Biochemist: Which surface does the binder cover on this uracil-DNA glycosylase-like domain-containing protein?

Target: MTKGNQAVRKSAIPPETDLEGHQWPNEVRFTPYWGDLYWGGTEGRRVLLLGESHYRREGTSDSLEVTRPFTQDHFREMALPVRNGRDGPFFKALDLILTGRQDYQLQDAAAAWRRVAFLNLSQAFAGSQANHRPRNQALRDGGDVLVRDILPVLRPDVVLVLGRTAWRFFSHGEPRPGLEPFIAQQVNRGAGKRRYIESREVWSLDYTGGSALMTWVYHPSWNVDTWQDRAGALRHLISFAKQC

Starting minibinder, 72 residues: MDKLNEYQKRIDKLYQNGNASFDELKDVVDEFISEVSKDYDLVYLVSALLDYLDAEYDEEEVDRVIDYVYED

The two are predicted to dock like this:
Amino acid sequence: MTKGNQAVRKSAIPPETDLEGHQWPNEVRFTPYWGDLYWGGTEGRRVLLLGESHYRREGTSDSLEVTRPFTQDHFREMALPVRNGRDGPFFKALDLILTGRQDYQLQDAAAAWRRVAFLNLSQAFAGSQANHRPRNQALRDGGDVLVRDILPVLRPDVVLVLGRTAWRFFSHGEPRPGLEPFIAQQVNRGAGKRRYIESREVWSLDYTGGSALMTWVYHPSWNVDTWQDRAGALRHLISFAKQC
Amino acid sequence: MDKLNEYQKRIDKLYQNGNASFDELKDVVDEFISEVSKDYDLVYLVSALLDYLDAEYDEEEVDRVIDYVYED
């Protein structure tokens, strides 16, 4: 008797969700950005980039009318081969991470952005009129909304968490042992001389209808010549997802 | 980006003669938050400054600073 039921447990490719027509629950105050080629993935795997929080200017309303399009409005031009709006440290670093090449052309970055999704973890603006800082409860609540209401719709294969603060307050998923090793890279840690190690935990993140492999990287805007480590982390995560 | 680099240098100065205290780090980070809150295109850099502290200096104290900054 041959044990051939492994094929039964392999994921069928789930049907694509009609993202344009999806009726998001009110708890999803910021709908995600997704590229028009998201379902084809990056090297055949769906990638969600997960940031921390949107910040608002004083006086900006936090009504659903304002928040619902906010992420898409700030990210949609990244999928176009234009320089405008991408020169900030956050977007420049993400272009490098997604393309994996310092000498990329704008067309390369745009093509990469067409194939990924992005969302911030918090469903509330940071920097309210009474408090200009994000709040850990908003980040934790955002994690619940993400897993319950967003991941079943986007169905990512991998989630890359952008920065220690988003990672610190995200409490879903479980460690996936045996996938943690990344290339160690030595970085000078000031007078203390601590070694920077790219060995990061890889986690499995279950959601209704699927699961993703997940890890974190230092915030993209931090540019101590380590964008290559972040690009490597993403590439390894995609490679691991292909093996699953 | 000039603001992030300026405050990274201020953290560098705190560590020139040894480890910085939590109170010193807290004060620099509070000042950075106050400064970048005046320009909401830059407020998202708070996480980048905290990651700089972790990557370059003090992994253990960064969690205390994060918990302080994000407390409810």

Structural biologist: An arginine-rich patch of loops and helices. Binder helix 3 runs from target Y55 and R57 to Y218, H219 and W222, while helix 4 lies against target R164, T165, R168 and F169. All structures and binding effects here are computed, not measured.

Biochemist: Should V43M+Y44H+E71R be avoided?

Structural biologist: No, it is predicted to boost binding, and becomes the running best. In helix 3, M43 keeps valine's contact with target Y55 and also reaches H132. H44 trades tyrosine's packing against target Y55 and F90 for a hydrogen bond to S221. Near the binder's end, R71 makes a backbone hydrogen bond to target R135, though its charge sits close to R133. Longer reach and new polar contacts may help, but no mutation can take sole credit.

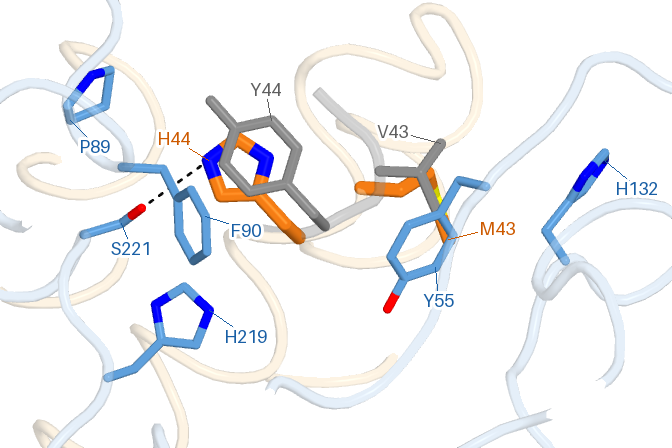
Y44H and V43M near target Y55, F90, H132 and S221, with old side chains gray, new ones orange and target residues blue. These views use one predicted model apiece and draw its polar contacts as dashes; some don't hold up in repeat predictions, and the text doesn't count them.

Biochemist: Would M43F+E56K+V69A be considered affinity-maturing?

Structural biologist: No, predicted affinity erodes. F43 keeps target Y55 but loses H132. In helix 3, E56 has a salt bridge to target R189, whereas lysine only grazes A191 and may suit this positive region poorly. Position 69 skims target R133 either way.

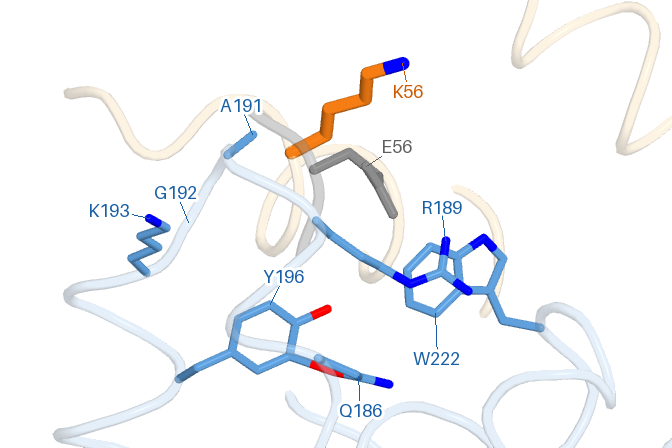
E56K near target R189, A191 and K193.

Biochemist: If the running best acquires D30V+E59I+Y70F, which way would binding move?

Structural biologist: Downward, the prediction says. Binder position 30 has no lasting target contact, and 59 loses only a glancing one with R164. In helix 4, F70 retains the ring's packing and the backbone bonds to target N136, but lacks the hydroxyl that bonds to E52 and T165. Binder S47 also loses its bond to T165. That missing hydroxyl is my main suspect.

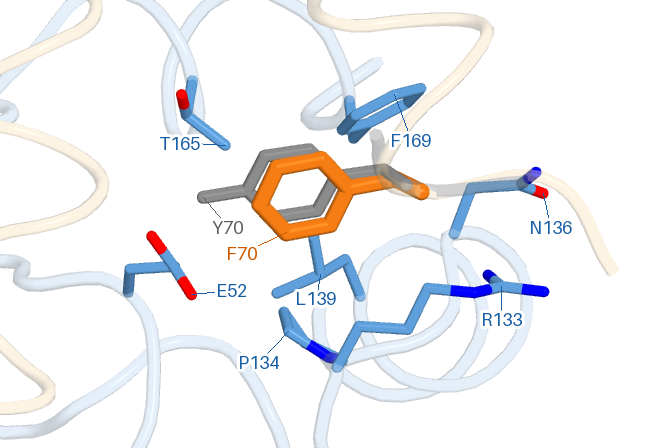
Y70F among target E52, P134, N136, T165 and F169.

Biochemist: If the binder carried Q8R+A48L+A55F, would binding get stronger?

Structural biologist: No, it is expected to weaken sharply. In helix 1, R8 rests more fully on target W222, and L48 keeps alanine's partners. F55, however, leaves target W222 for I197, V224 and D225, while binder S47 loses target T165 and H219. Enlarging both alanines may displace helix 3.

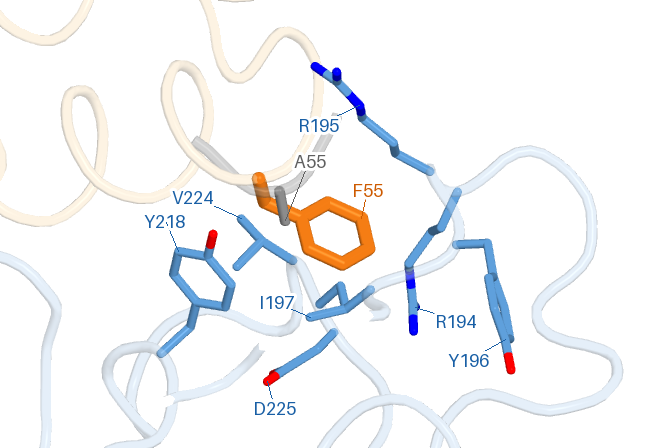
A55F near target I197, Y218, V224 and D225.

Biochemist: In what direction, if any, would H44L+V69W move binding?

Structural biologist: Steeply downward in the prediction, with no reliable bound arrangement. Leucine cannot reproduce H44's hydrogen bond to target S221, and tryptophan adds much bulk where V69 just brushes target R133. Either could be responsible.

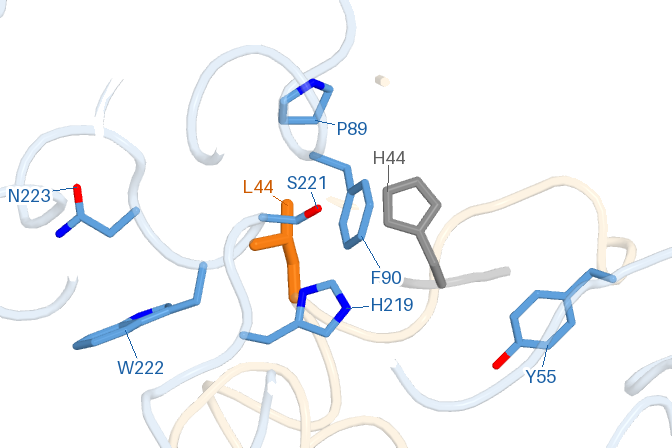
H44L, overlaid on the earlier design's pose, near target F90, H219 and S221.

Biochemist: Should E56Y+Y57D+D72T be avoided?

Structural biologist: Yes, predicted binding drops. Y56 exchanges the salt bridge to target R189 for packing on R194. In the following loop, D57 gives up tyrosine's contact with target K193 but pairs with R195. T72 loses aspartate's bond to the target Q137 backbone, and binder S47 loses T165 and H219. The new salt bridge apparently doesn't compensate.

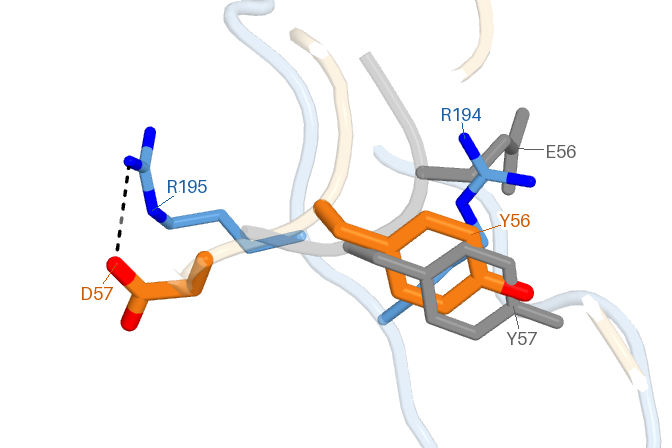
E56Y and Y57D near target R194 and R195, with the old binder overlaid on the new pose.

Biochemist: Would M43L+D67Y+Y70I count as affinity-maturing?

Structural biologist: No, computed affinity falls a long way, and the binder's placement becomes uncertain. Tyrosine cannot replace D67's salt bridge to target R168. Isoleucine lacks both the hydroxyl and the ring that Y70 sets against target P134, L139 and F169. Those losses could loosen helix 4, though L43 also shortens the side chain touching target Y55 and H132.

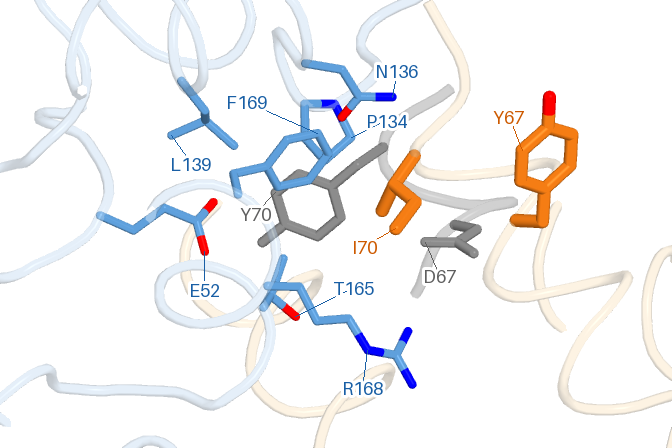
Y70I and D67Y near target E52, T165, R168 and F169.

Biochemist: Suppose the running best acquires Q8F+Y57L+D72N. Where would binding go?

Structural biologist: Far downward, most likely, as no convincing complex is predicted. Beforehand, binder Q8 grazes target W222, Y57 leans on K193, and D72 bonds to the Q137 backbone. Asparagine removes a negative charge facing a basic surface, but these peripheral contacts don't readily explain so large a drop.

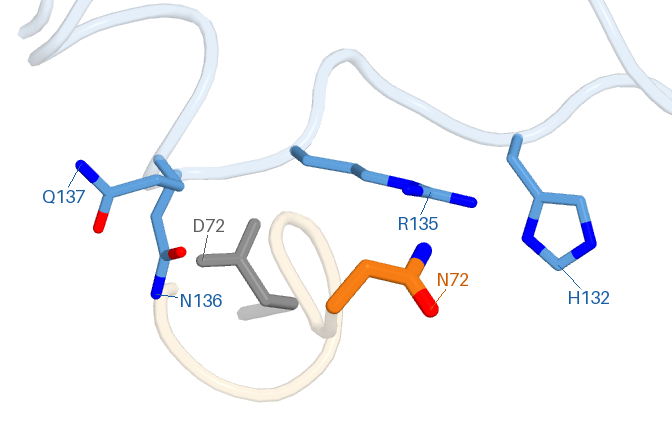
D72N near target R135, N136 and Q137.

Biochemist: With S37Y+D51A+E56W, would binding get stronger?

Structural biologist: No, the modelled binding is much weaker, without a dependable pose. D51, midway along helix 3, hydrogen-bonds to the backbone of target R164 and H219, which alanine's side chain cannot do. That looks costly, but the design also loses E56's salt bridge to target R189 and enlarges S37 beside target H132.

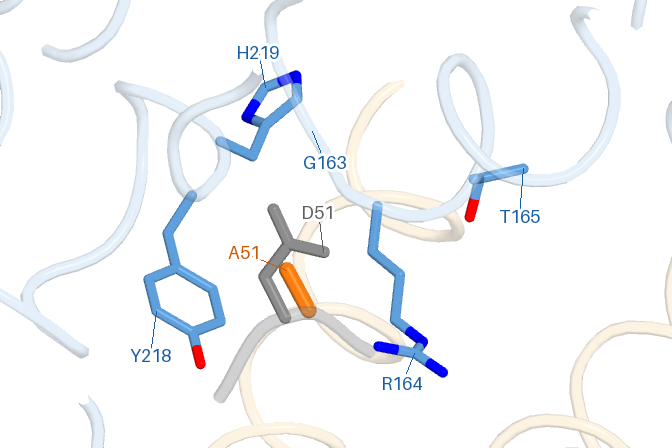
D51A near target R164, Y218 and H219.

Biochemist: Which way, if any, would S47H+E56Y move binding?

Structural biologist: Neither; predicted binding stays about level, and the running best stands. H47 retains serine's partners, target T165 and H219, and adds packing on E52 and a hydrogen bond to R133. Y56 swaps the salt bridge for hydrogen bonds with target A191 and R194, while binder D51 loses hold of R164. Gains and losses may cancel.

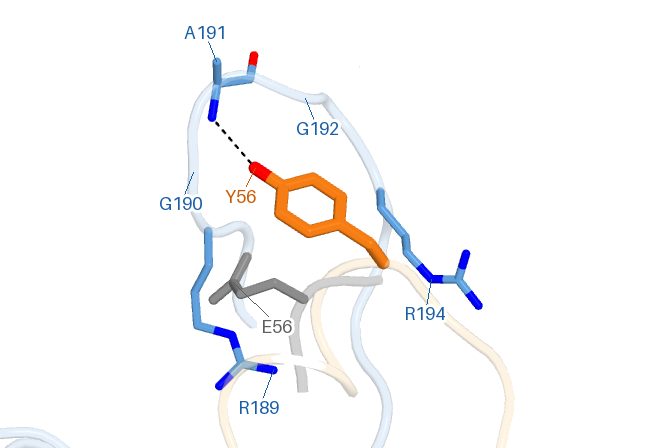
E56Y near target R189, A191 and R194, with the old binder overlaid on the new pose.

Biochemist: Should Q16E+Y40V be avoided?

Structural biologist: No, predicted binding improves, making this the running best. Neither residue at binder position 16 keeps in contact with the target, though glutamate could complement its positive charge from a distance. Early in helix 3, V40 touches target Y55, R56 and R57 just as tyrosine does. Binder M43 gains a backbone bond to target R133, and H44 now touches Y55, so a smaller residue at 40 may let its neighbors settle closer.

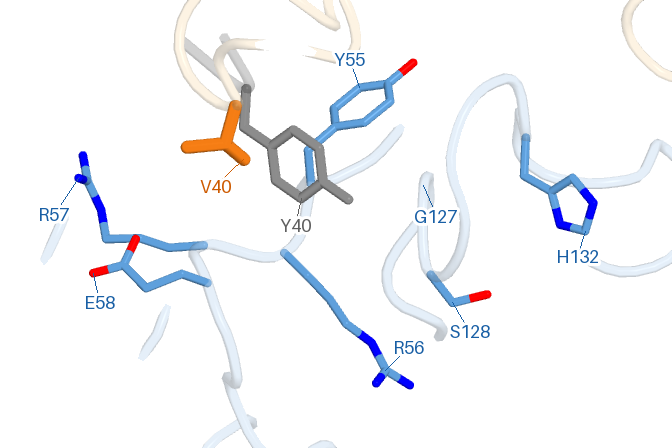
Y40V near target Y55, R56 and R57.

Biochemist: Would D12M+M43F+D72N mature affinity?

Structural biologist: No, a large loss is predicted, and no trustworthy pose emerges. Methionine removes D12's salt bridge from helix 1 to target K193. A rigid ring replaces flexible M43 against target Y55 and G127, and N72 neutralizes the aspartate bonded to the target N136 and Q137 backbone. M43F and D72N both recur from weaker designs, but never alone.

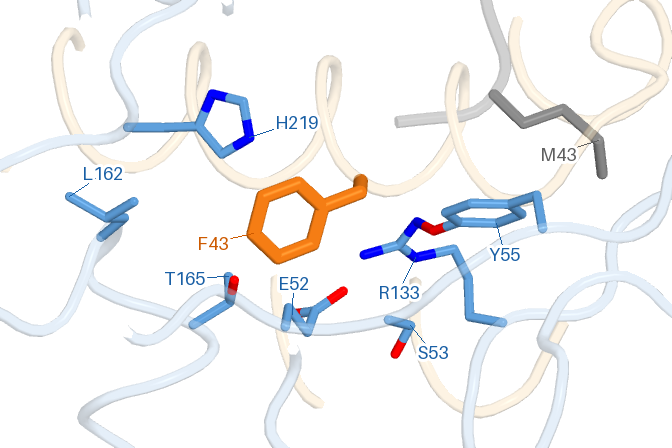
M43F, overlaid on the earlier design's pose, near target Y55, R133 and H219.

Biochemist: If the running best picks up V40P+Y52H+D67E, which way would binding move?

Structural biologist: Probably nowhere; the prediction is about flat, so these aren't kept. P40 preserves valine's contacts, and E67 preserves the salt bridge to target R168. Binder H52 still packs against target W222 and now hydrogen-bonds to it, in place of tyrosine's bond to K193. These look like even trades.

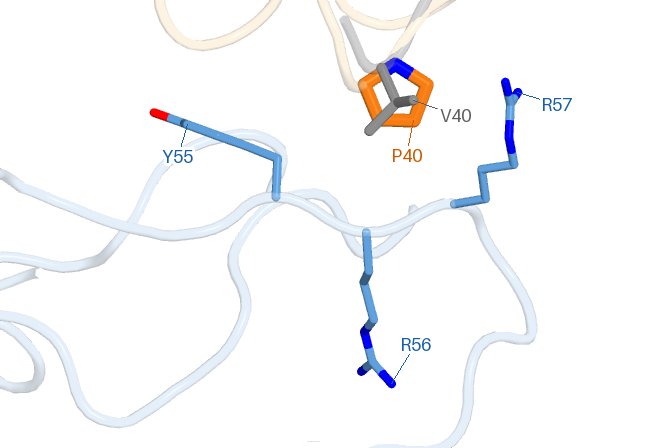
V40P beside target Y55, R56 and R57.

Biochemist: If the binder carried V46I+Y52H+E56M, would binding strengthen?

Structural biologist: Yes, it is predicted to, and this becomes the running best. All three lie in helix 3. Position 46 shifts from target R133 to Y55, and H52 again bonds to W222. By now E56 touches target N188 with no salt bridge, and M56 instead packs on R189, perhaps suiting the arginine's hydrocarbon stem. Binder I33 and M43 also pick up target H132. Since Y52H appeared in a neutral design too, the new packing may matter more, though nothing isolates it.

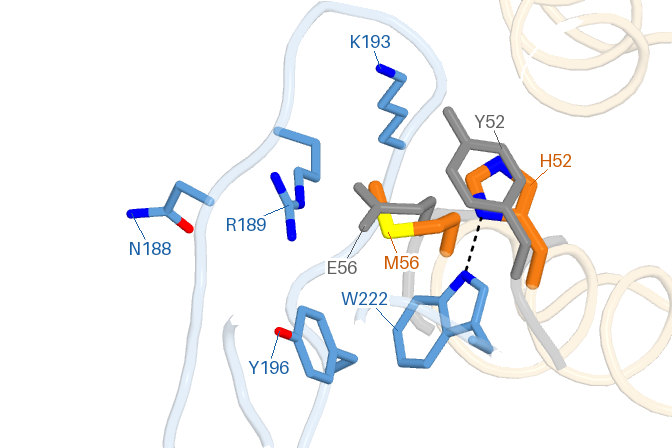
E56M and Y52H near target N188, R189, K193 and W222.

Biochemist: In what direction would S37L+I46Y+L50A move binding?

Structural biologist: Strongly downward by prediction, leaving the binding mode unresolved. Binder S37 and I46 already touch target H132 and Y55, respectively, so larger residues may crowd them. Alanine also trims away the L50 side chain that rests on target T165.

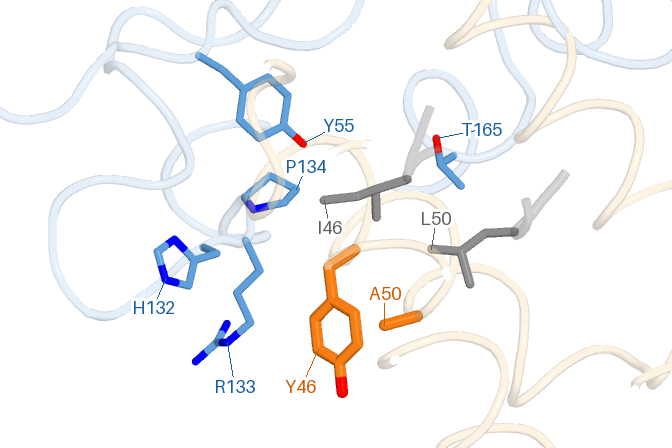
I46Y and L50A, overlaid on the earlier design's pose, near target Y55, H132 and T165.

Biochemist: Should M43Q+I66N+V69R be avoided?

Structural biologist: Yes, predicted binding drops severely, with no credible docked structure. Polar amides replace M43 against target Y55 and H132, and I66 against R168 and F169. R69 puts a positive charge where valine packs on target R133. Lost hydrophobic contact and charge repulsion are both plausible causes.

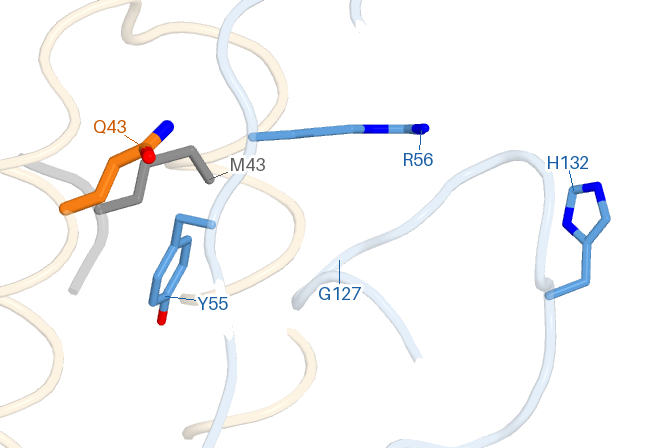
M43Q near target Y55 and H132.

Biochemist: Which design comes out best overall?

Structural biologist: The one carrying Q16E+Y40V+V43M+Y44H+V46I+Y52H+E56M+E71R. Its predicted binding is far better than the start's, and its interface is modelled with confidence.

Final sequence: MDKLNEYQKRIDKLYENGNASFDELKDVVDEFISEVSKDVDLMHLISALLDHLDAMYDEEEVDRVIDYVYRD

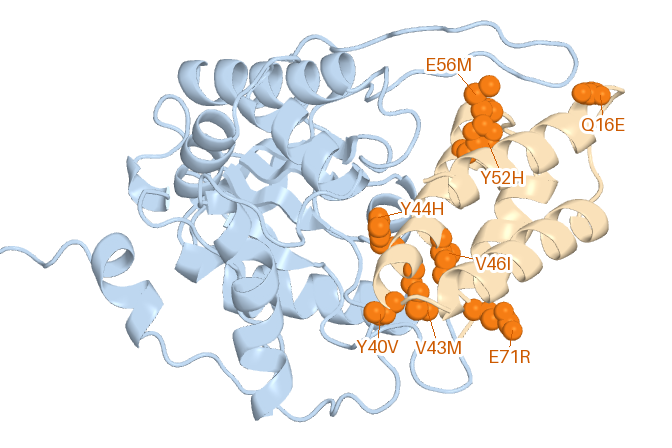
The final complex, with the target pale blue, the binder pale orange and side chains that differ from the start as orange spheres.

Biochemist: So what does this target want from a binder?

Structural biologist: The predictions favor acidic binder residues facing its arginines: D41 at R57, D54 at R164, and D63 and D67 at R168, with glutamate apparently tolerated at 67. Binder D51 bonds to the target backbone, and Y70 supplies both a ring and a hydroxyl near target E52 and T165.

Around these, they favor moderately sized hydrophobic binder residues: V40, M43 and I46 on target Y55, L50 on T165, M56 on R189, and I66 on F169. Binder histidines at 44 and 52 offer hydrogen bonds to target S221 and W222.

Because the mutations come in groups, the cautions are inferences. The predictions argue against enlarging binder A48 and A55 together, adding aromatic bulk at 43, 46 or 69, making 43 and 66 polar, or stripping the polar groups from D51 and Y70.